# Fitting a nanobody to a bacterial ACB domain

Exposed hydrophobic side chains lie among charged and polar groups at this site on a bacterial ACB domain-containing protein. The chemical problem is to cover the greasy surface while compensating any polar group that loses its water.

Target sequence: MSDLQARFDQAQIDVKGLSERPANMTLLRLYALYKQGAEGDAHGDKPGFTDIVGRYKFEAWEGLKGTLQDEAKQKYIDLVEELKSGATT

Starting nanobody: EVQLLESGGGEVQPGGSLRLSCAASGFTLSDYPMSWYRQAPGKQREWVSTIMPSGEIDYAESVKGRFTISRDNAKNTLYLQMSSLRAEDTAVYYCAKFNDIFGLLSEPQYFYWGQGTLVTVKP

Predicted starting complex, target first:
């Protein structure tokens, strides 16, 4: 697991070095995969409608419920690699 | 480019009903929080209702039980069904797309707004 964790950590650094800003929906997916990988299924109080940014992000994280932490880490890595290669935006 | 085109406003008697529509283009409406706001003359713009991508909905207390937000994802259109209208509901109604997910550098506004549609409830 240290290999997967090391790659997950490196992907977090790599995403900051992208030459072009990812599309907003891709940024949301990166956020959700990061949270699922780091913390597992969504937990804590869901933000109310007075914090629509927080609620939107929380709902994206909730959408990954049941994804194993290691699976989410791998998906995060894969998405960052696609962004680096230009295979996605 | 993002476009929001409101329609369905008009003049109505107290107790009447209207259905507002907001045709969206340039994005998939169901991927974003979508809201209705309104602004009466001389007042600040106030929140009316929001539907989340998940389908979860909330309303301002002043309209609960009288207004229903909905969307038709196949038509990429947001709706506001208004019933039991009152004089205080007179306002310009705006469709709003939540725009700023992460406060990103090129986004000048929290929401994209339509041009609005006027609803007048006669005294």
């Amino acid at each position: 697991m240290s290999d997967l964790q090391a790659r997950f950590d490196q992907a977090q650094i790599d995403v900051k070095g992208l030459s072009e800003r990812p599309a907003n929906m891709t940024l949301l997916r990166l956020y959700a995969l990061y949270k699922q990988g780091a913390e597992g299924d969504a937990h804590g109080d869901k933000p109310g409608f007075t914090d629509i940014v927080g609620r939107y992000k929380f709902e994206a994280w909730e959408g990954l419920k049941g994804t194993l932490q290691d699976e989410a880490k791998q998906k995060y890595i894969d998405l960052v690699e696609e962004l680096k290669s230009g295979a996605t935006t | 480019e993002v476009q929001l085109l409101e329609s369905g406003g008009g003049e109505v008697q107290p107790g009447g009903s209207l259905r507002l529509s907001c045709a969206a283009s340039g994005f998939t409406l169901s991927d974003y929080p979508m809201s209705w706001y309104r602004q009466a003359p001389g007042k600040q713009r106030e929140w009316v209702s929001t539907i989340m991508p998940s389908g979860e909905i909330d309303y301002a207390e002043s309209v609960k039980g009288r207004f229903t937000i909905s969307r038709d994802n196949a038509k990429n259109t947001l709706y506001l069904q208004m019933s039991s209208l009152r004089a205080e509901d007179t306002a310009v109604y705006y469709c709003a797309k939540f725009n700023d997910i992460f406060g990103l550098l090129s986004e000048p506004q929290y929401f994209y707004w339509g041009q609005g549609t006027l609803v007048t409830v006669k005294p």

All structures here are computer models, and every outcome is predicted from them rather than measured. Numbering is sequential along each chain, with no antibody scheme. Mutated residues always belong to the binder, and the residues they touch belong to the target. The starting nanobody is the first running best.

## Candidate 1

The third binding loop, CDR3, receives serine in place of both Ile101 and Gly103, and histidine in place of Tyr110. Only Ile101 has steady contacts, with target Asn24 and Tyr56. The modelled interface deteriorates, and the starting design stays. No reliable binding arrangement emerges, so lost isoleucine packing is only a possible cause.

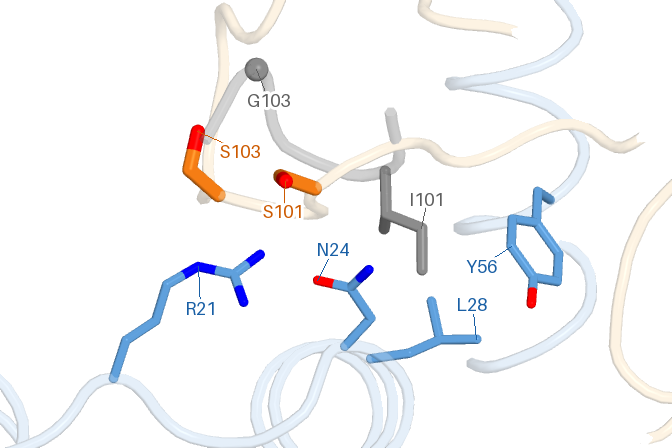
Serines at binder 101 and 103 near target Asn24 and Tyr56, with old side chains gray, new ones orange and target residues blue. Each close-up shows one of several predicted models, with close polar atoms joined by dashes; a bond that most other predictions lack is treated as absent in the text.

## Candidate 2

This candidate has leucine in place of Asp100, serine in place of Ile101 and aspartate in place of Gln109. Asp100 grazes target Val53, Ile101 lies against Asn24 and Tyr56, and Gln109 has no steady partner.

The modelled interface improves, and all three mutations carry forward. Leu100 packs against target Leu28 and Tyr56, with backbone hydrogen bonds to Arg21 and Asn24. Ser101 and Asp109 make only glancing contacts. Leucine plausibly takes over the isoleucine's hydrophobic role, which would explain why Ser101 is now tolerated.

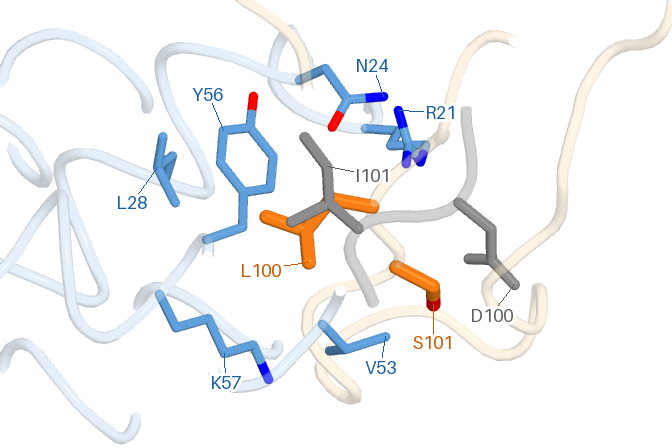
Leucine at binder 100 and serine at 101, with target Arg21, Asn24, Leu28 and Tyr56.

## Candidate 3

Glutamate goes in place of both Tyr32 and Leu100, and aspartate in place of Glu56. Tyr32 touches target Asn24 and Met25, Leu100 covers Leu28 and Tyr56, and Glu56 forms salt bridges with Lys46 and Arg55. The modelled interface deteriorates sharply. The binder cannot be placed reliably, perhaps partly because burying charge in leucine's position is costly.

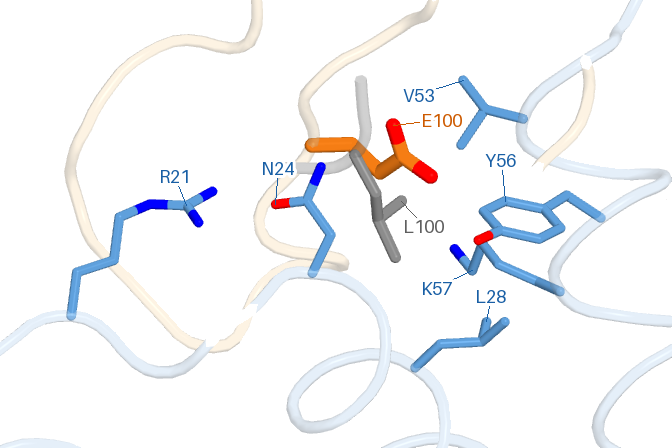
Glutamate at binder 100, with target Leu28 and Tyr56.

## Candidate 4

Aspartate stands in place of both Ile57 and Asn99, serine in place of Gly103, and glycine in place of Glu107. Ile57 brushes target Phe49, Asn99 brushes Asn24, Gly103 has no steady contact, and Glu107 pairs with Arg21.

The modelled interface improves, making this the running best. Asp99 now rests against target Asn24, although the Arg21 salt bridge is gone. Glycine may let the loop settle more favorably, but no mutation is isolated.

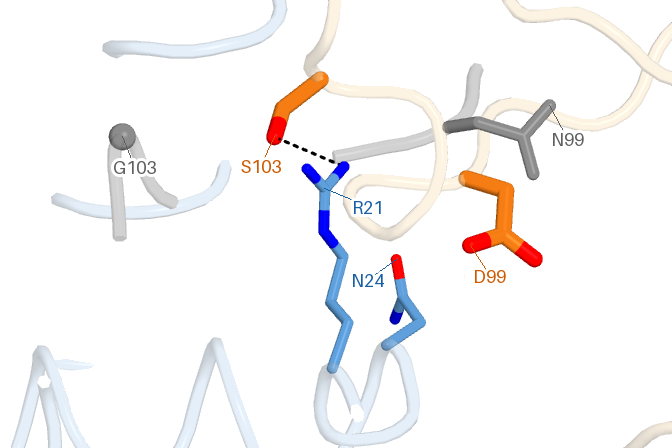
Aspartate at binder 99 and serine at 103, with target Arg21 and Asn24.

## Candidate 5

Next come aspartate in place of Pro53, isoleucine back in place of Asp57, and glutamate in place of Phe102. Pro53 leans on target Tyr56, while the others skim Phe49 and Arg21, respectively.

With these the modelled interface improves, and all are kept. The binder shifts: its Asp53 hydrogen-bonds to target Tyr56, its Ser101 to target Asn24, and its framework Trp47 meets target Thr50. These gains may outweigh contacts lost by binder Asp31 and Tyr32.

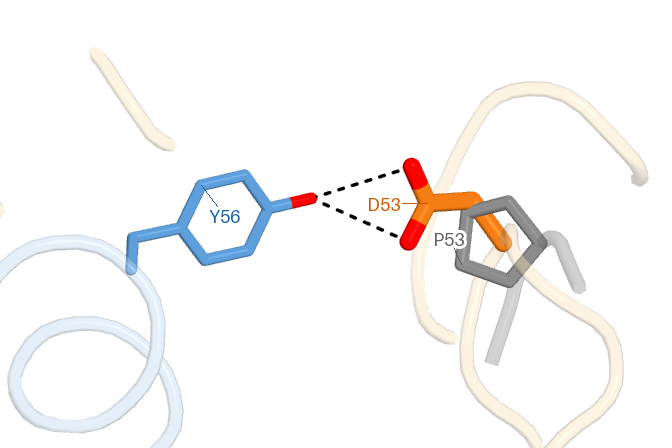
Aspartate in place of binder Pro53, with target Tyr56.

## Candidate 6

The mutations are asparagine in place of Pro33, threonine in place of Leu104 and phenylalanine in place of Gly107. Pro33 contacts target Ile52 and Tyr56, Leu104 spans Asn24, Leu27 and Val53, and Gly107 grazes Val53. A large deterioration of the modelled interface follows, with no dependable placement. Making two nonpolar contacts more polar could be responsible, as could crowding at 107.

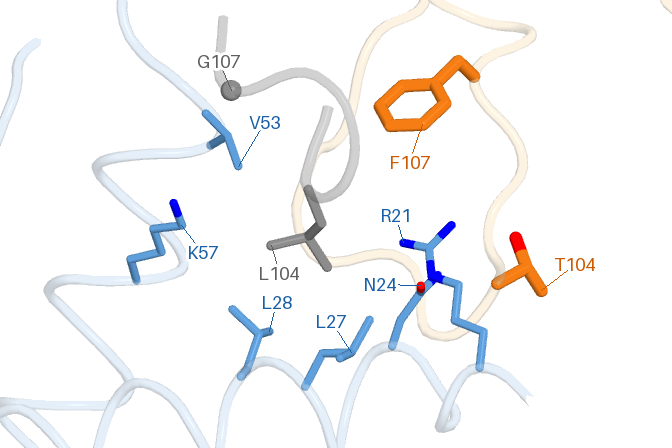
Threonine at binder 104 and phenylalanine at 107, with target Asn24, Leu27 and Val53.

## Candidate 7

CDR2 takes aspartate in place of Thr50, valine in place of both Met52 and Glu56, and tyrosine in place of Asp58. All four originals touch target Phe49; Met52 also reaches Ile52, and Glu56 pairs with Arg55. The modelled interface deteriorates greatly. No convincing complex forms, possibly because the cradle around Phe49 and the salt bridge are disturbed together.

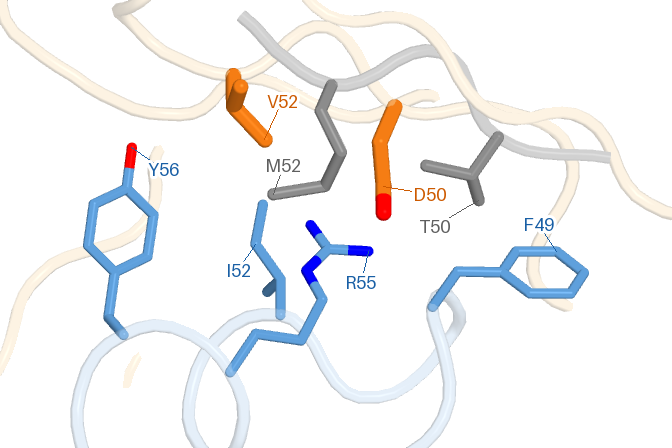
Aspartate at binder 50 and valine at 52, with target Phe49 and Ile52.

## Candidate 8

Threonine is tried in place of Ser106, which lacks a steady contact, and glutamate in place of Pro108, which skims target Val53. The modelled interface improves, giving a new running best. Neither position gains a contact, but binder Leu104 now reaches target Leu28, suggesting an indirect effect through loop shape.

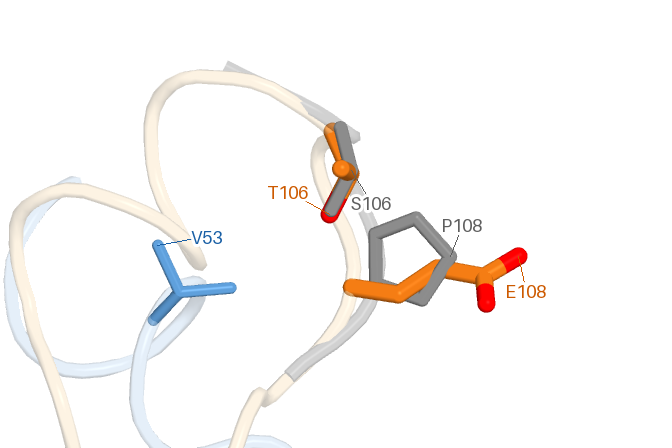
Threonine at binder 106 and glutamate at 108, with target Val53.

## Candidate 9

Here threonine is in place of Ser101 and valine in place of Gly107. Ser101 hydrogen-bonds to target Arg21 and Asn24, and Gly107 brushes Val53. The modelled interface deteriorates severely. Thr101 keeps both bonds, while binder Leu104 loses target Leu28. Such modest changes hardly explain the result; the two β-branched side chains might strain the loop.

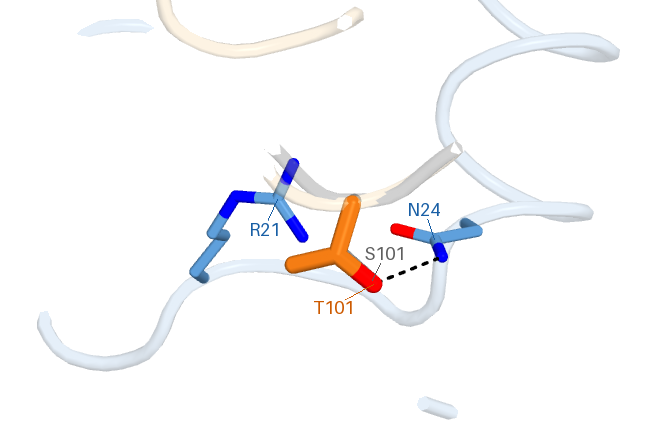
Threonine at binder 101, with target Arg21 and Asn24.

## Candidate 10

Methionine goes in place of Leu100 and isoleucine in place of Asp109. Leu100 sits against target Asn24 and Tyr56. Asp109 by now hydrogen-bonds to the backbone of target Ile52 and Val53, despite the like charge of nearby Asp51. The modelled interface deteriorates steeply, leaving the binder's position uncertain. Isoleucine's side chain cannot accept those bonds, a likely contributor.

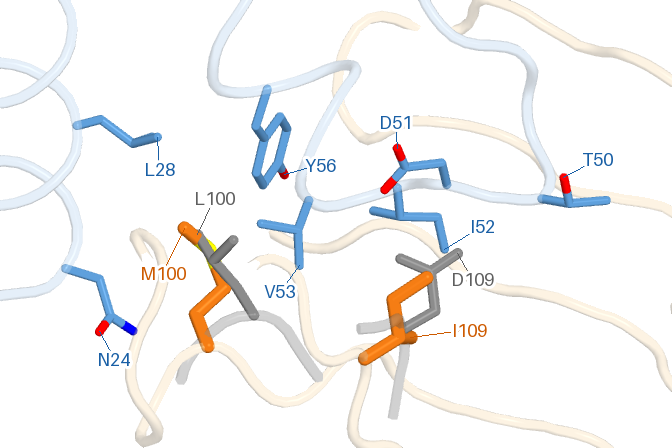
Methionine at binder 100 and isoleucine at 109, with target Ile52, Val53 and Tyr56.

## Candidate 11

Leucine appears in place of both Glu56 and Gly107, with aspartate in place of Leu105. Glu56 engages target Phe49 and Arg55, Gly107 grazes Val53, and Leu105 grazes Arg21. The result is a large deterioration of the modelled interface. No trustworthy arrangement is found; losing the salt bridge or glycine's flexibility may matter.

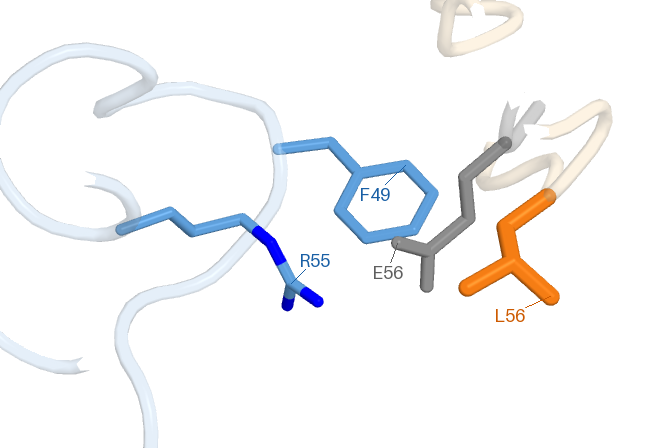
Leucine at binder 56, with target Phe49 and Arg55.

## Candidate 12

This candidate carries alanine in place of Pro33, asparagine in place of Phe98 and glycine in place of Ser103. Pro33 and Phe98 share target Ile52 and Tyr56, while Phe98 and Ser103 share Val53. The modelled interface deteriorates markedly. Ala33 and Asn98 retain only Ile52, and Gly103 scarcely reaches Val53, so the smaller residues probably leave this hydrophobic patch poorly covered.

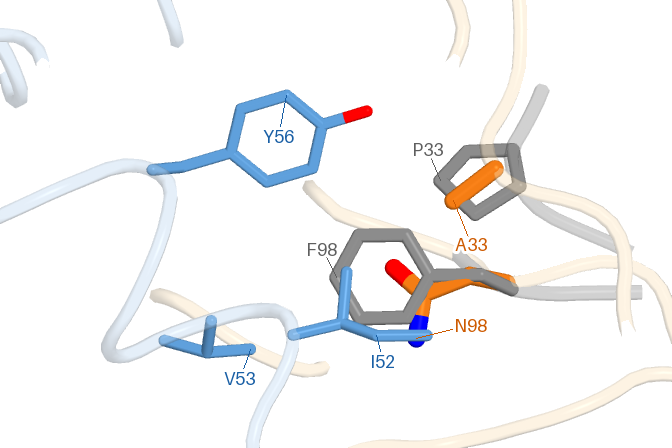
Alanine at binder 33 and asparagine at 98, with target Ile52, Val53 and Tyr56.

## Candidate 13

CDR3 takes leucine in place of Phe98, aspartate in place of Leu100 and glycine in place of Ser103. Together the originals cover target Asn24, Ile52, Val53 and Tyr56. The modelled interface deteriorates heavily, without a credible bound arrangement. Less nonpolar surface and a new charge beside Tyr56 are plausible causes.

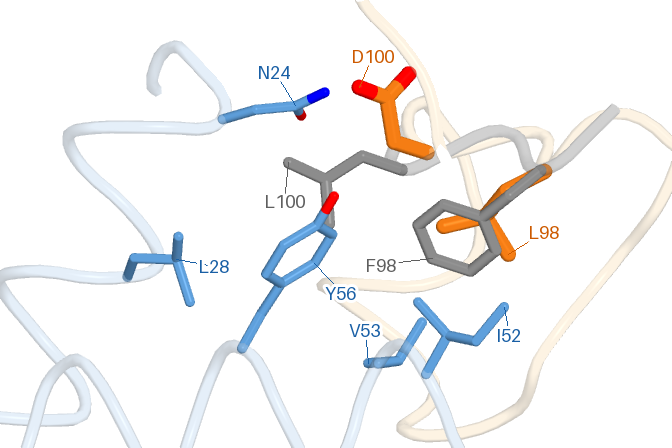
Leucine at binder 98 and aspartate at 100, with target Ile52, Val53 and Tyr56.

## Candidate 14

The mutations are methionine in place of both Ile57 and Glu108, histidine in place of Leu100, and tryptophan in place of Asp109. The first two skim target Phe49 and Val53, respectively; Leu100 touches Asn24 and Tyr56, and Asp109 bonds to the target backbone. Again the modelled interface deteriorates sharply. Placement is unreliable, though tryptophan seems ill suited to aspartate's hydrogen-bonding role.

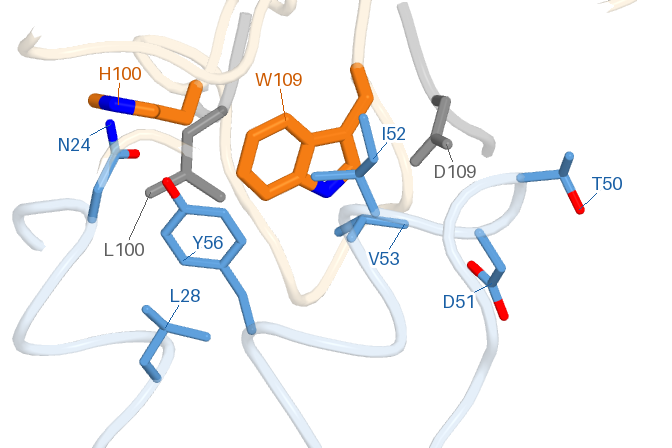
Histidine at binder 100 and tryptophan at 109, with target Ile52, Val53 and Tyr56.

## Candidate 15

Three starting residues return: aspartate in place of Leu100, glutamate in place of Gly107 and glutamine in place of Asp109. Leu100 contacts target Asn24 and Tyr56, Gly107 brushes Val53, and Asp109 holds the Ile52 and Val53 backbone.

The modelled interface deteriorates by a wide margin. Gln109 preserves the backbone bonds, but Asp100 loses leucine's packing and binder Ser101 loses its bond to target Asn24. The damage therefore seems to lie away from position 109.

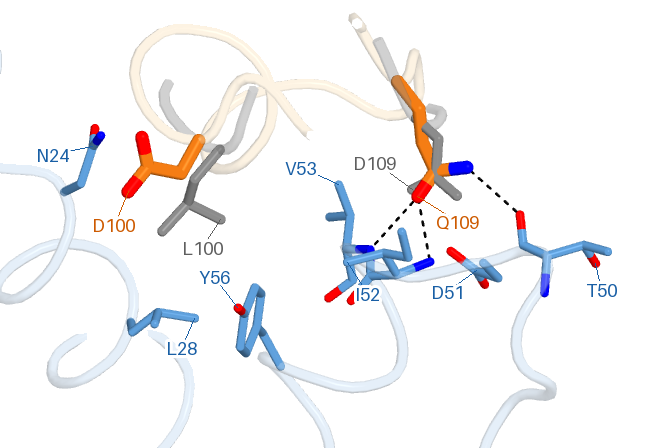
Aspartate at binder 100 and glutamine at 109, with target Asn24, Ile52, Val53 and Tyr56.

## Candidate 16

Tyrosine stands in place of Ser101, which bonds to target Arg21 and Asn24, and glutamate in place of Leu104, which covers Asn24, Leu27, Leu28 and Val53. The modelled interface deteriorates greatly. Glu104 gains a salt bridge to target Lys57 but gives up leucine's packing, and Tyr101 loses the Asn24 hydrogen bond. The ion pair apparently cannot repay these losses.

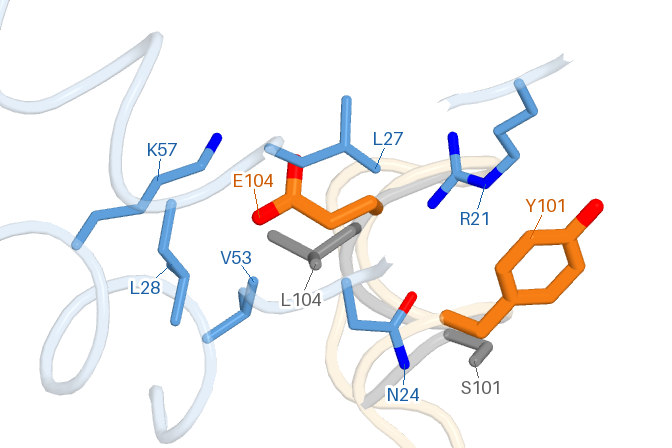
Tyrosine at binder 101 and glutamate at 104, with target Asn24, Leu27, Leu28 and Lys57.

## Candidate 17

Leucine goes in place of Met34, aspartate in place of Leu100, and glutamate in place of both Gly107 and Asp109. Met34 has no steady partner; the others meet target Asn24, Tyr56 and the stretch from Asp51 to Val53.

Deterioration of the modelled interface is severe. Glu109 keeps the backbone bonds and Glu107 pairs with target Lys57, but Asp100 only grazes Asn24. Lost hydrophobic packing is again a likely cost.

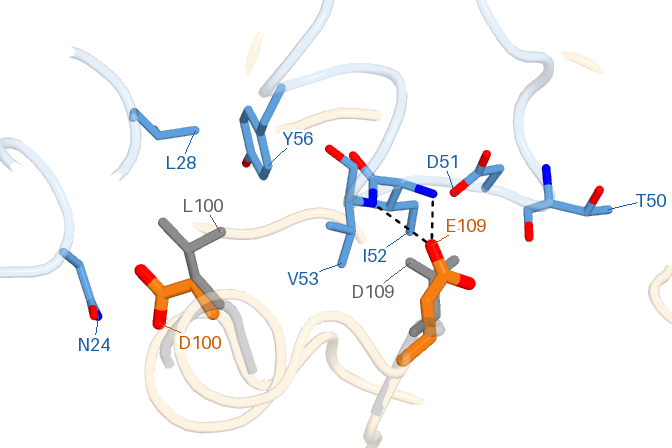
Aspartate at binder 100 and glutamate at 109, with target Asn24, Asp51 and Tyr56.

## Candidate 18

The binder takes isoleucine in place of Thr50, glutamate in place of Asp53 and phenylalanine in place of Leu104. Its Thr50 touches target Phe49, Asp53 bonds to Tyr56, and Leu104 spans Asn24, Leu27, Leu28 and Val53.

The modelled interface deteriorates strongly. Ile50 and Glu53 keep their predecessors' partners, whereas Phe104 retains only Leu28 and adds Tyr56. A flat ring may fit this surface less well than branched leucine.

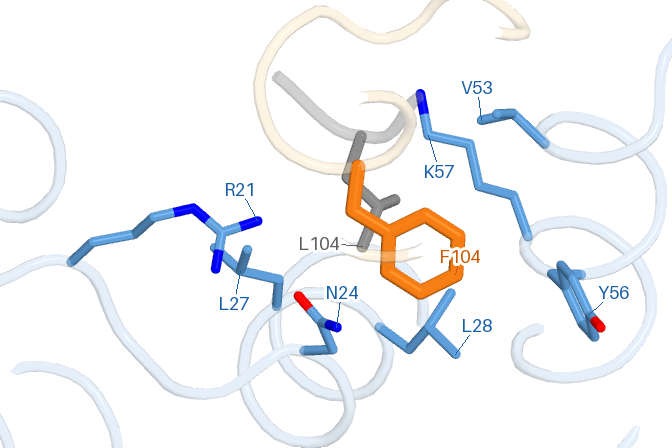
Phenylalanine at binder 104, with target Leu27, Leu28, Val53 and Tyr56.

## Candidate 19

This candidate has valine in place of Ser35, phenylalanine in place of Leu100 and leucine in place of Glu108. Ser35 brushes target Ile52, Leu100 rests on Asn24 and Tyr56, and Glu108 skims Val53. The modelled interface deteriorates. Phe100 keeps leucine's partners and adds target Leu28, while the other two remain peripheral, so the contacts do not explain the outcome.

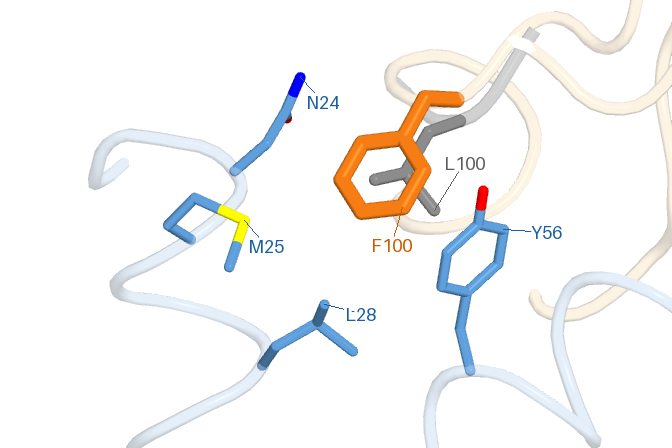
Phenylalanine at binder 100, with target Asn24, Leu28 and Tyr56.

## What the predictions favor

The overall best is candidate 8, which builds on candidates 2, 4 and 5. Its modelled interface is confidently predicted and greatly improved over the start.

Final sequence: EVQLLESGGGEVQPGGSLRLSCAASGFTLSDYPMSWYRQAPGKQREWVSTIMDSGEIDYAESVKGRFTISRDNAKNTLYLQMSSLRAEDTAVYYCAKFDLSESLLTGEDYFYWGQGTLVTVKP

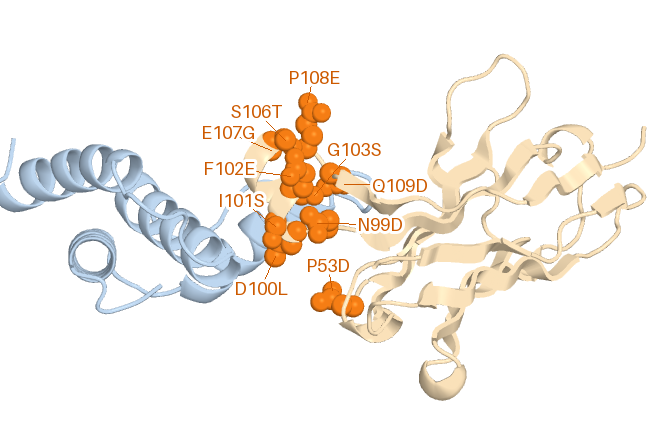
The final complex, with the target pale blue, the binder pale orange and side chains that differ from the start as orange spheres.

The predictions favor closely fitted nonpolar side chains at the center. Binder Pro33 and Phe98 cover target Ile52 and Tyr56, Leu100 lies against target Asn24 and Tyr56, and Leu104 spans target Leu27, Leu28 and Val53. Binder Trp47, Thr50, Met52, Glu56 and Asp58 surround target Phe49.

Around this core, they favor polar groups with specific partners: binder Asp53 with target Tyr56, binder Glu56 with target Arg55, a small Ser101 with target Asn24, and a hydrogen-bond acceptor at binder 109 with the backbone of target Ile52 and Val53.

They disfavor charge or aromatic bulk at binder 100 and 104, smaller residues at 33 and 98, hydrophobic residues at 56 and 109, and larger residues in place of Gly107. Because the mutations come in groups, each preference is an inference. In these models, a new salt bridge does not make up for lost hydrophobic packing.